Designing an antibody against a DUF6197 family protein

The target is a DUF6197 family protein from Devosiaceae, possibly a single domain of it. The site spans helices and loops and mixes aromatic with charged side chains.

Target sequence: MMATVRENLIAAKALIDTPEKWGKGAYEPSPGCFCILGALFEASGRQTAYGAPYDAIERQLPWGNKSGIVKFNDAPETTHADIMALFDRAIAAQVEA

Starting antibody Fv: VH: EVKLHQSGAELVNPGASVKISCKAPGYTLSSRYMEWVKQRPGHGLEWIGEINPGSGGTNYNEKFKDKATFTADTSSNTAYMQLSSLTSDDSAVYYCAKDNFVYWGQGTTVTVSS VL: DIELTQSPSSMYASLGERVTITCKASQDVYYLVNWFQQKPGKSPKTLIYHTNVLVDGVPSRFSGSGSGQDYSLIISSLEFEDMGIYYCLQDYDDTVTFGGGTKLELK

All structures and outcomes here are computed predictions, and none has been tested by experiment. Numbering runs sequentially along each chain, without an antibody scheme.

At the start, target K66 forms salt bridges with heavy-chain E35 and E50 and light-chain D91. Light-chain Y31 lies against target G25, A26, Y27 and V70. Each variant is built from and compared with the incumbent, the best design so far.

What does heavy-chain G54D/N100L with light-chain V53K do?

Result: Predicted binding is improved, and this variant becomes the incumbent. Heavy-chain D54 forms a salt bridge with target R59, where glycine had no steady partner, and heavy-chain L100 reaches target Y54 as well as Y50. Light-chain K53 keeps valine's packing against target Y27 and F41. Charge pairing and wider nonpolar contact may both help, but their contributions cannot be separated.

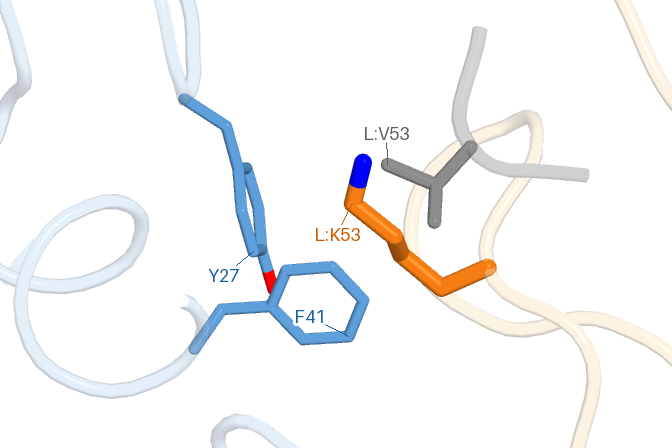
Light-chain V53K beside target Y27 and F41, with the old side chain gray, the new one orange and target residues blue. The close-ups each come from a single predicted structure, whose polar contacts are dashed; the discussion ignores those that don't recur across predictions.

How does heavy-chain Y33S/L100W compare?

Result: The pair is predicted to be neutral and is not kept. Serine gives up tyrosine's packing against target E58 and K66, while tryptophan adds target A49 to leucine's contacts. The loss and gain may cancel.

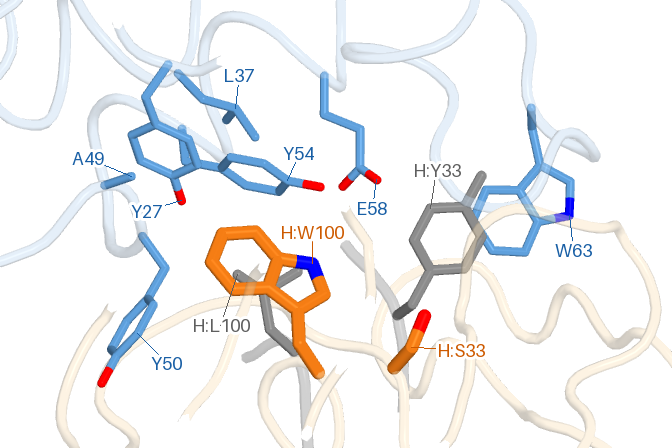
Heavy-chain Y33S/L100W near target A49, Y50, Y54, E58 and W63.

What about heavy-chain Y33F/N59V with light-chain Y31I?

Result: This variant is expected to be a much weaker binder, and it cannot be placed reliably on the target. Isoleucine may fit poorly where the flat light-chain Y31 ring covered the target loop around A26, though the heavy-chain replacements could also be responsible.

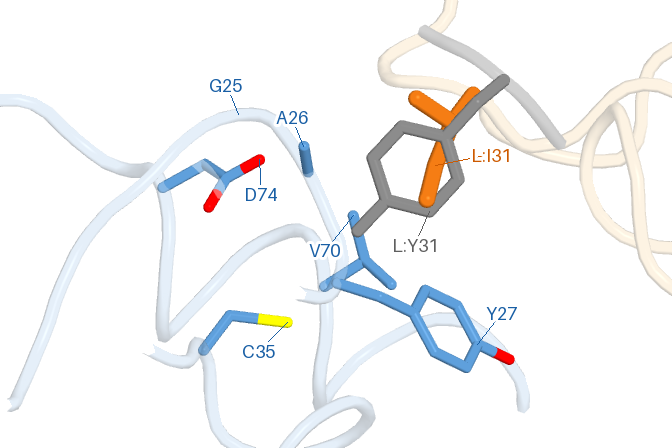
Light-chain Y31I near target G25, A26, Y27 and V70.

What follows from light-chain Y49K?

Result: Predicted binding is greatly reduced. This framework tyrosine hydrogen-bonded to the backbone of target A49 and rested against target Y50. The variant's pose is uncertain, but a flexible, charged lysine probably cannot do both jobs.

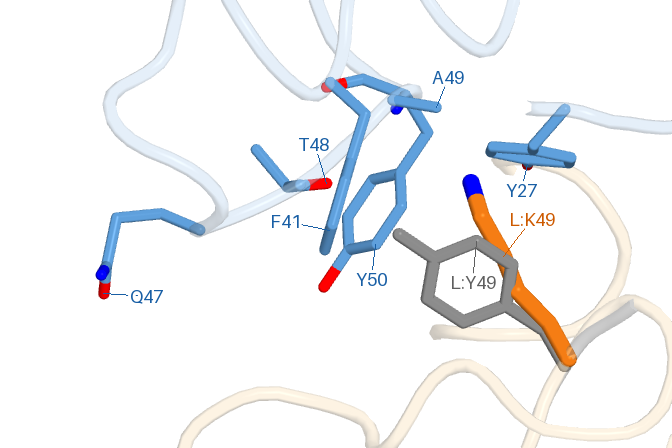
Light-chain Y49K, overlaid on the incumbent's pose, near target A49 and Y50.

How does heavy-chain L29F/R32H fare?

Result: It underperforms badly in silico, with no dependable pose. Heavy-chain L29 had no steady target contact, whereas heavy-chain R32 lay against target E58. Histidine may lack arginine's reach, or phenylalanine may disturb the loop.

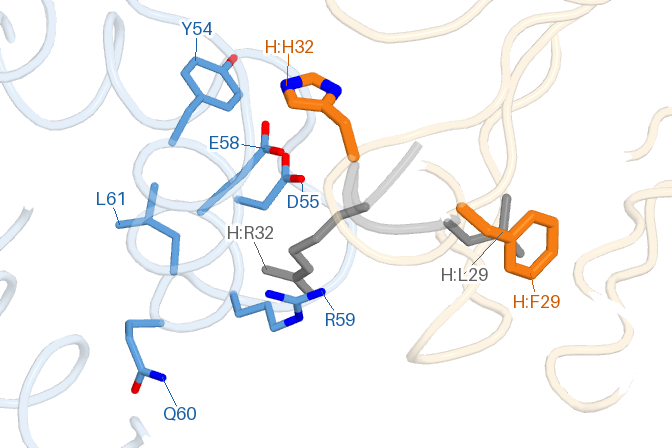
Heavy-chain L29F/R32H, overlaid on the incumbent's pose, near target D55, E58 and R59.

What does light-chain Y31M do alone?

Result: It is predicted to be strongly deleterious. The new contacts cannot be established, but this single replacement suggests that a flexible side chain is a poor substitute for tyrosine against target G25, A26, Y27 and V70.

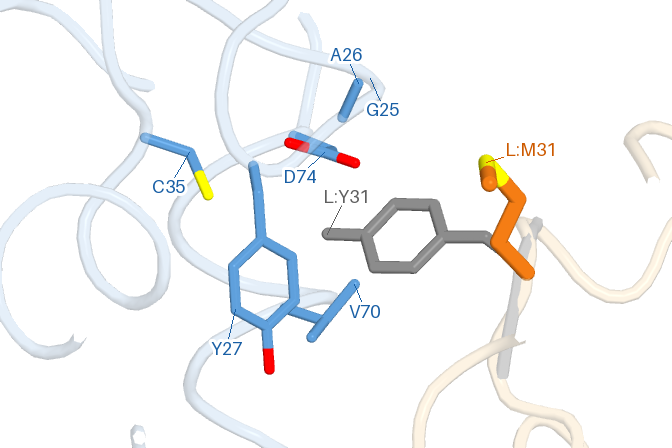
Light-chain Y31M, overlaid on the incumbent's pose, near target A26, Y27 and V70.

And heavy-chain R32Y/E50L with light-chain Y31F?

Result: The combination is expected to reduce affinity sharply, and its placement is unresolved. Leucine cannot keep the salt bridge from heavy-chain E50 to target K66, a plausible cost. Phenylalanine removes only a hydroxyl, whose importance cannot be judged among three replacements.

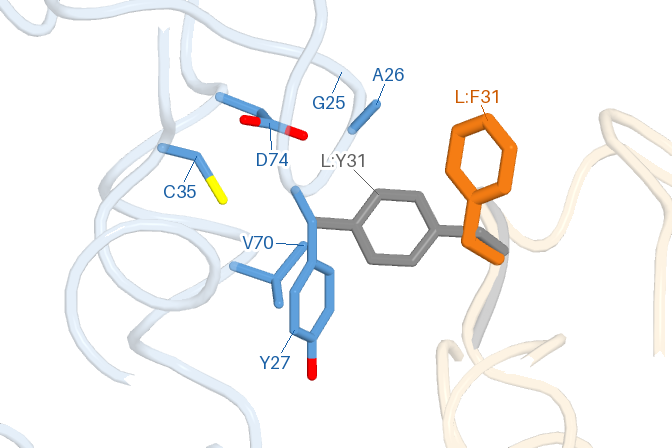
Light-chain Y31F, overlaid on the incumbent's pose, near target A26, Y27 and V70.

What happens with heavy-chain R32G/F101L?

Result: Predicted binding is much reduced, leaving no trustworthy pose. Glycine removes a positive charge near target R59, but also arginine's packing against target E58. Heavy-chain F101 only grazed target K66, though it may support the antibody's own structure.

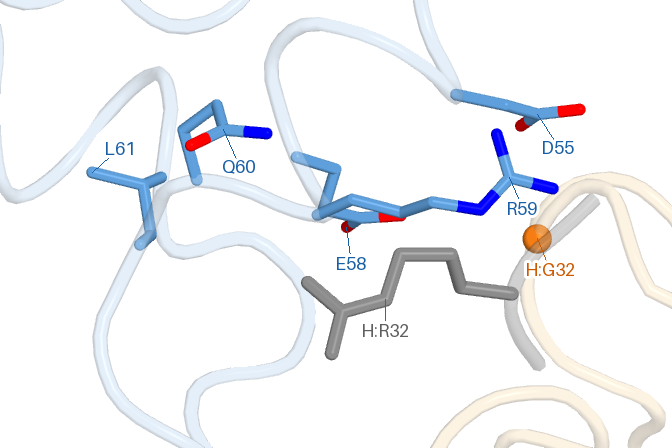
Heavy-chain R32G, overlaid on the incumbent's pose, near target E58 and R59.

What is the effect of light-chain D91L?

Result: The replacement is predicted to be beneficial and joins the incumbent. Leucine still packs against target K66 but gives up aspartate's salt bridge to it and a backbone hydrogen bond to target S67. Heavy-chain E35 also loses its bridge to that lysine, while heavy-chain Y33 gains contact with target N65. Perhaps nonpolar contact along the lysine's stem is worth more than a crowd of acids, which are costly to bury.

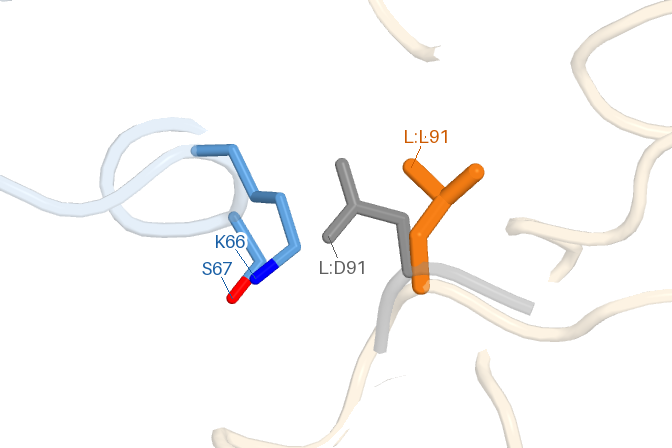
Light-chain D91L beside target K66 and S67.

How does heavy-chain Y33R with light-chain L32Y/K53S compare?

Result: A much weaker binder is expected, and the pose shifts. Heavy-chain R33 pairs with target E58 but brings positive charge close to target K66. Light-chain Y32 gains contacts, yet light-chain S53 loses the packing against target Y27 and F41, and light-chain Y31 leaves target V70. The disruption seems to outweigh the additions.

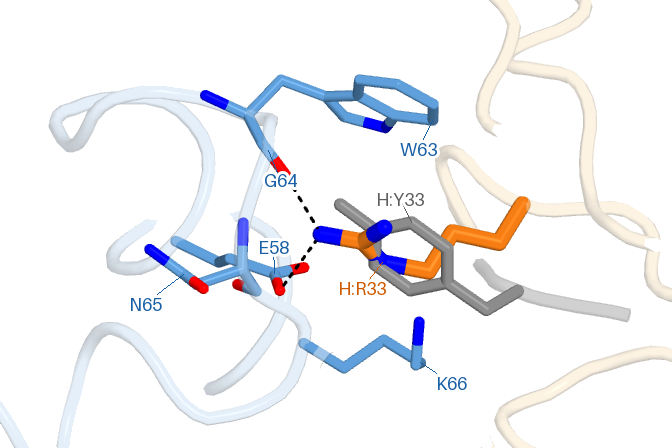
Heavy-chain Y33R near target E58, W63, N65 and K66.

What does heavy-chain S30N do?

Result: It underperforms in silico. Serine only brushed target D55, and asparagine has no steady partner. The cost may be indirect, since heavy-chain Y33 loses its hydrogen bond to the backbone of target N65.

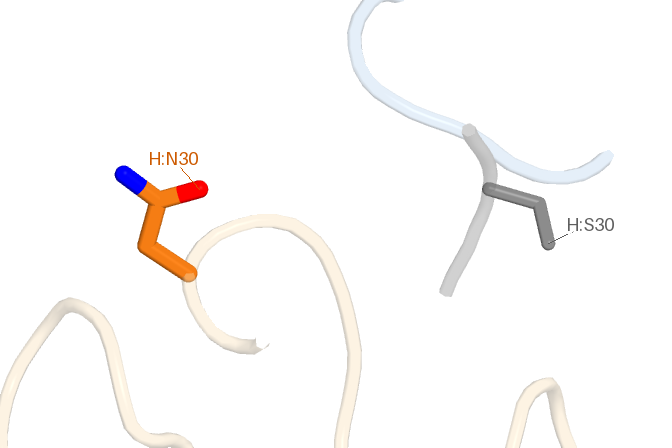
Heavy-chain S30N, with the old binder overlaid on the new pose and no target residue close enough to draw.

What about heavy-chain Y33M with light-chain Y30M?

Result: Predicted binding is reduced. Heavy-chain Y33 lay along target G64, N65 and K66, hydrogen-bonding to that loop's backbone, and methionine keeps none of this. Light-chain M30 makes closer contact with target D74, apparently without compensating.

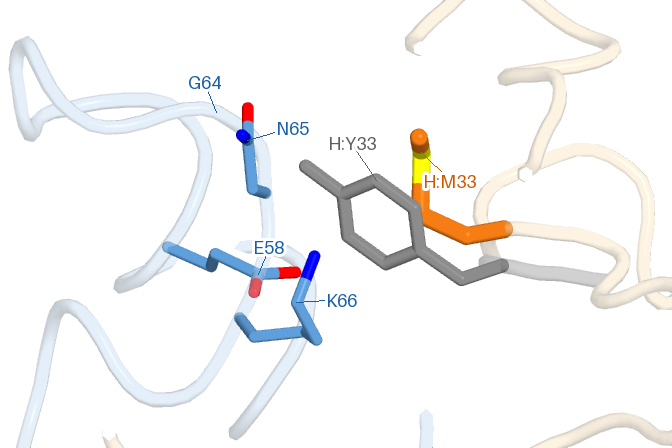
Heavy-chain Y33M near target G64, N65 and K66.

How does light-chain D93G fare?

Result: It is expected to reduce affinity. Aspartate only skimmed target K66 and K71, and glycine remains marginally near the former. Light-chain L91 trades its packing against target K66 for a backbone hydrogen bond to target S67, so glycine may let the loop rearrange.

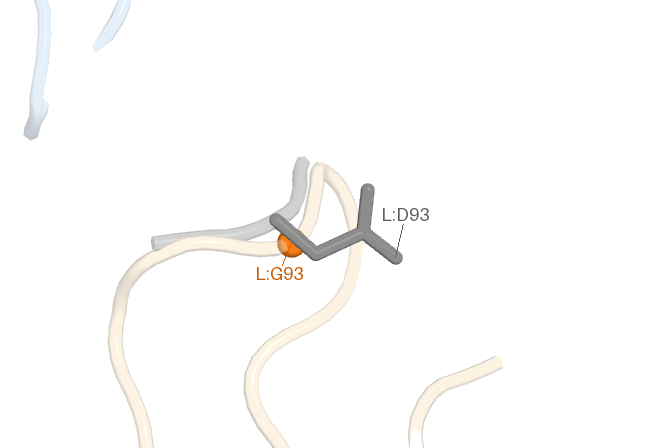
Light-chain D93G, with no target residue close enough to draw.

What comes of heavy-chain Y33D with light-chain Y49F/Y92Q?

Result: Together they are predicted to be strongly deleterious. Heavy-chain D33 loses tyrosine's hold on the target loop around N65. Light-chain Q92 loses contact with target K71, and the salt bridge from light-chain D94 to that lysine goes too. Light-chain F49 still meets target Y50, making it the least obvious cause.

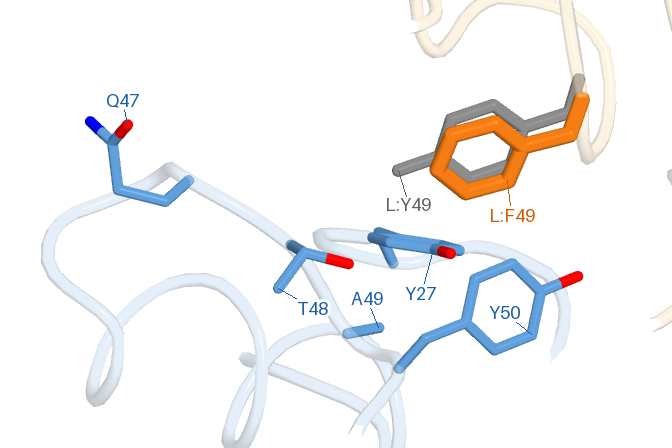
Light-chain Y49F near target Y27, A49 and Y50.

And heavy-chain S30L/S31D with light-chain L91Y?

Result: The variant underperforms by a wide margin in silico. Without a reliable pose, explanations are tentative: aspartate may repel nearby target D55, or tyrosine may be too large where leucine met target K66.

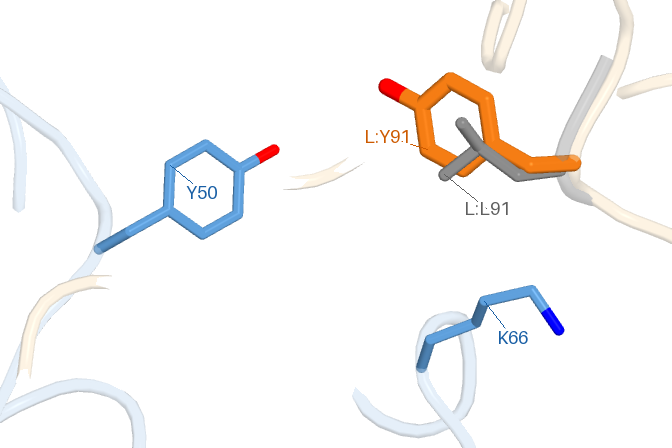
Light-chain L91Y near target Y50 and K66.

What does heavy-chain S31G with light-chain Y30S do?

Result: The pair is expected to enhance affinity greatly, and both replacements enter the incumbent. Neither position makes more than glancing contact, before or after. However, the backbone of heavy-chain S30 now hydrogen-bonds to target R59, and heavy-chain R32 moves its packing from target D55 to E58, also bonding to that glutamate's backbone. Light-chain Y92 loses a hydrogen bond to target S67, and light-chain D94 its bridge to target K71. Smaller side chains may let the loops settle differently, though neither replacement can be credited alone.

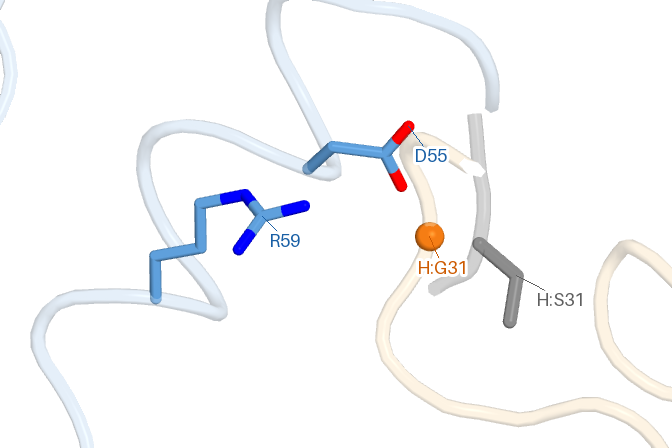
Heavy-chain S31G, with the old binder overlaid on the new pose, near target D55 and R59.

What is the effect of light-chain D93Q?

Result: This variant is expected to be a weaker binder. Both side chains sit at the fringe of target K66, yet hydrogen bonds from heavy-chain S30 to target D55 and from heavy-chain Y33 to target N65 disappear. Local contacts do not explain this. Since glycine also underperforms, the negative charge may matter near the target's lysines.

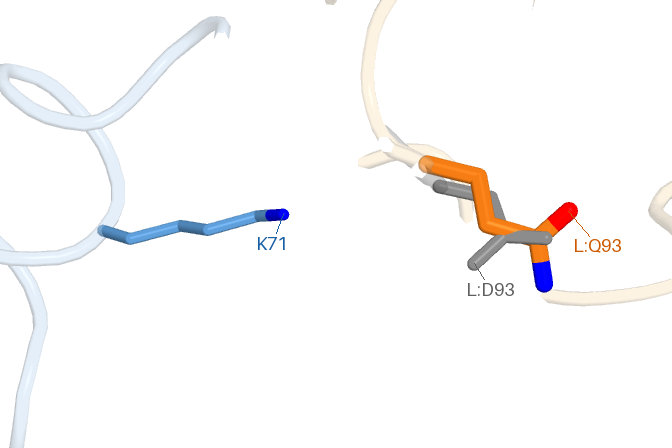
Light-chain D93Q near target K71.

The best design overall carries heavy-chain S31G/G54D/N100L and light-chain Y30S/V53K/D91L. It far outperforms the start in silico, and its interface is confidently modelled.

Final sequence: VH: EVKLHQSGAELVNPGASVKISCKAPGYTLSGRYMEWVKQRPGHGLEWIGEINPDSGGTNYNEKFKDKATFTADTSSNTAYMQLSSLTSDDSAVYYCAKDLFVYWGQGTTVTVSS VL: DIELTQSPSSMYASLGERVTITCKASQDVSYLVNWFQQKPGKSPKTLIYHTNKLVDGVPSRFSGSGSGQDYSLIISSLEFEDMGIYYCLQLYDDTVTFGGGTKLELK

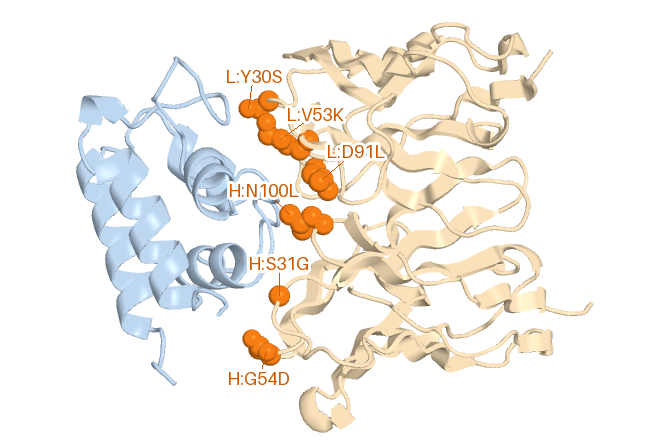
The final complex, with the target pale blue, the binder pale orange and side chains that differ from the start as orange spheres.

The predictions favor covering the target's exposed tyrosines with rings and nonpolar surface. Light-chain Y31, H50 and K53 surround target Y27, while light-chain Y49 and heavy-chain L100 and V102 meet target Y50. Single replacements support keeping tyrosine at light-chain 31 and 49.

Around target K66, they favor one salt bridge from heavy-chain E50, leucine at light-chain 91 and aspartate at light-chain 93. Tyrosine at heavy-chain 33 follows this target loop, although one serine-containing variant is neutral. Near target E58 and R59, the preferred design has serine at heavy-chain 30, a long arginine at 32 and an acid at 54. Small residues at heavy-chain 31 and light-chain 30 are favored as a pair.

The predictions argue against swapping interface tyrosines for flexible or charged side chains, and against assuming that lightly contacting positions are free to change. Extra salt bridges are no guarantee either, since predicted binding improves when target K66 gives up acidic partners for a leucine neighbor.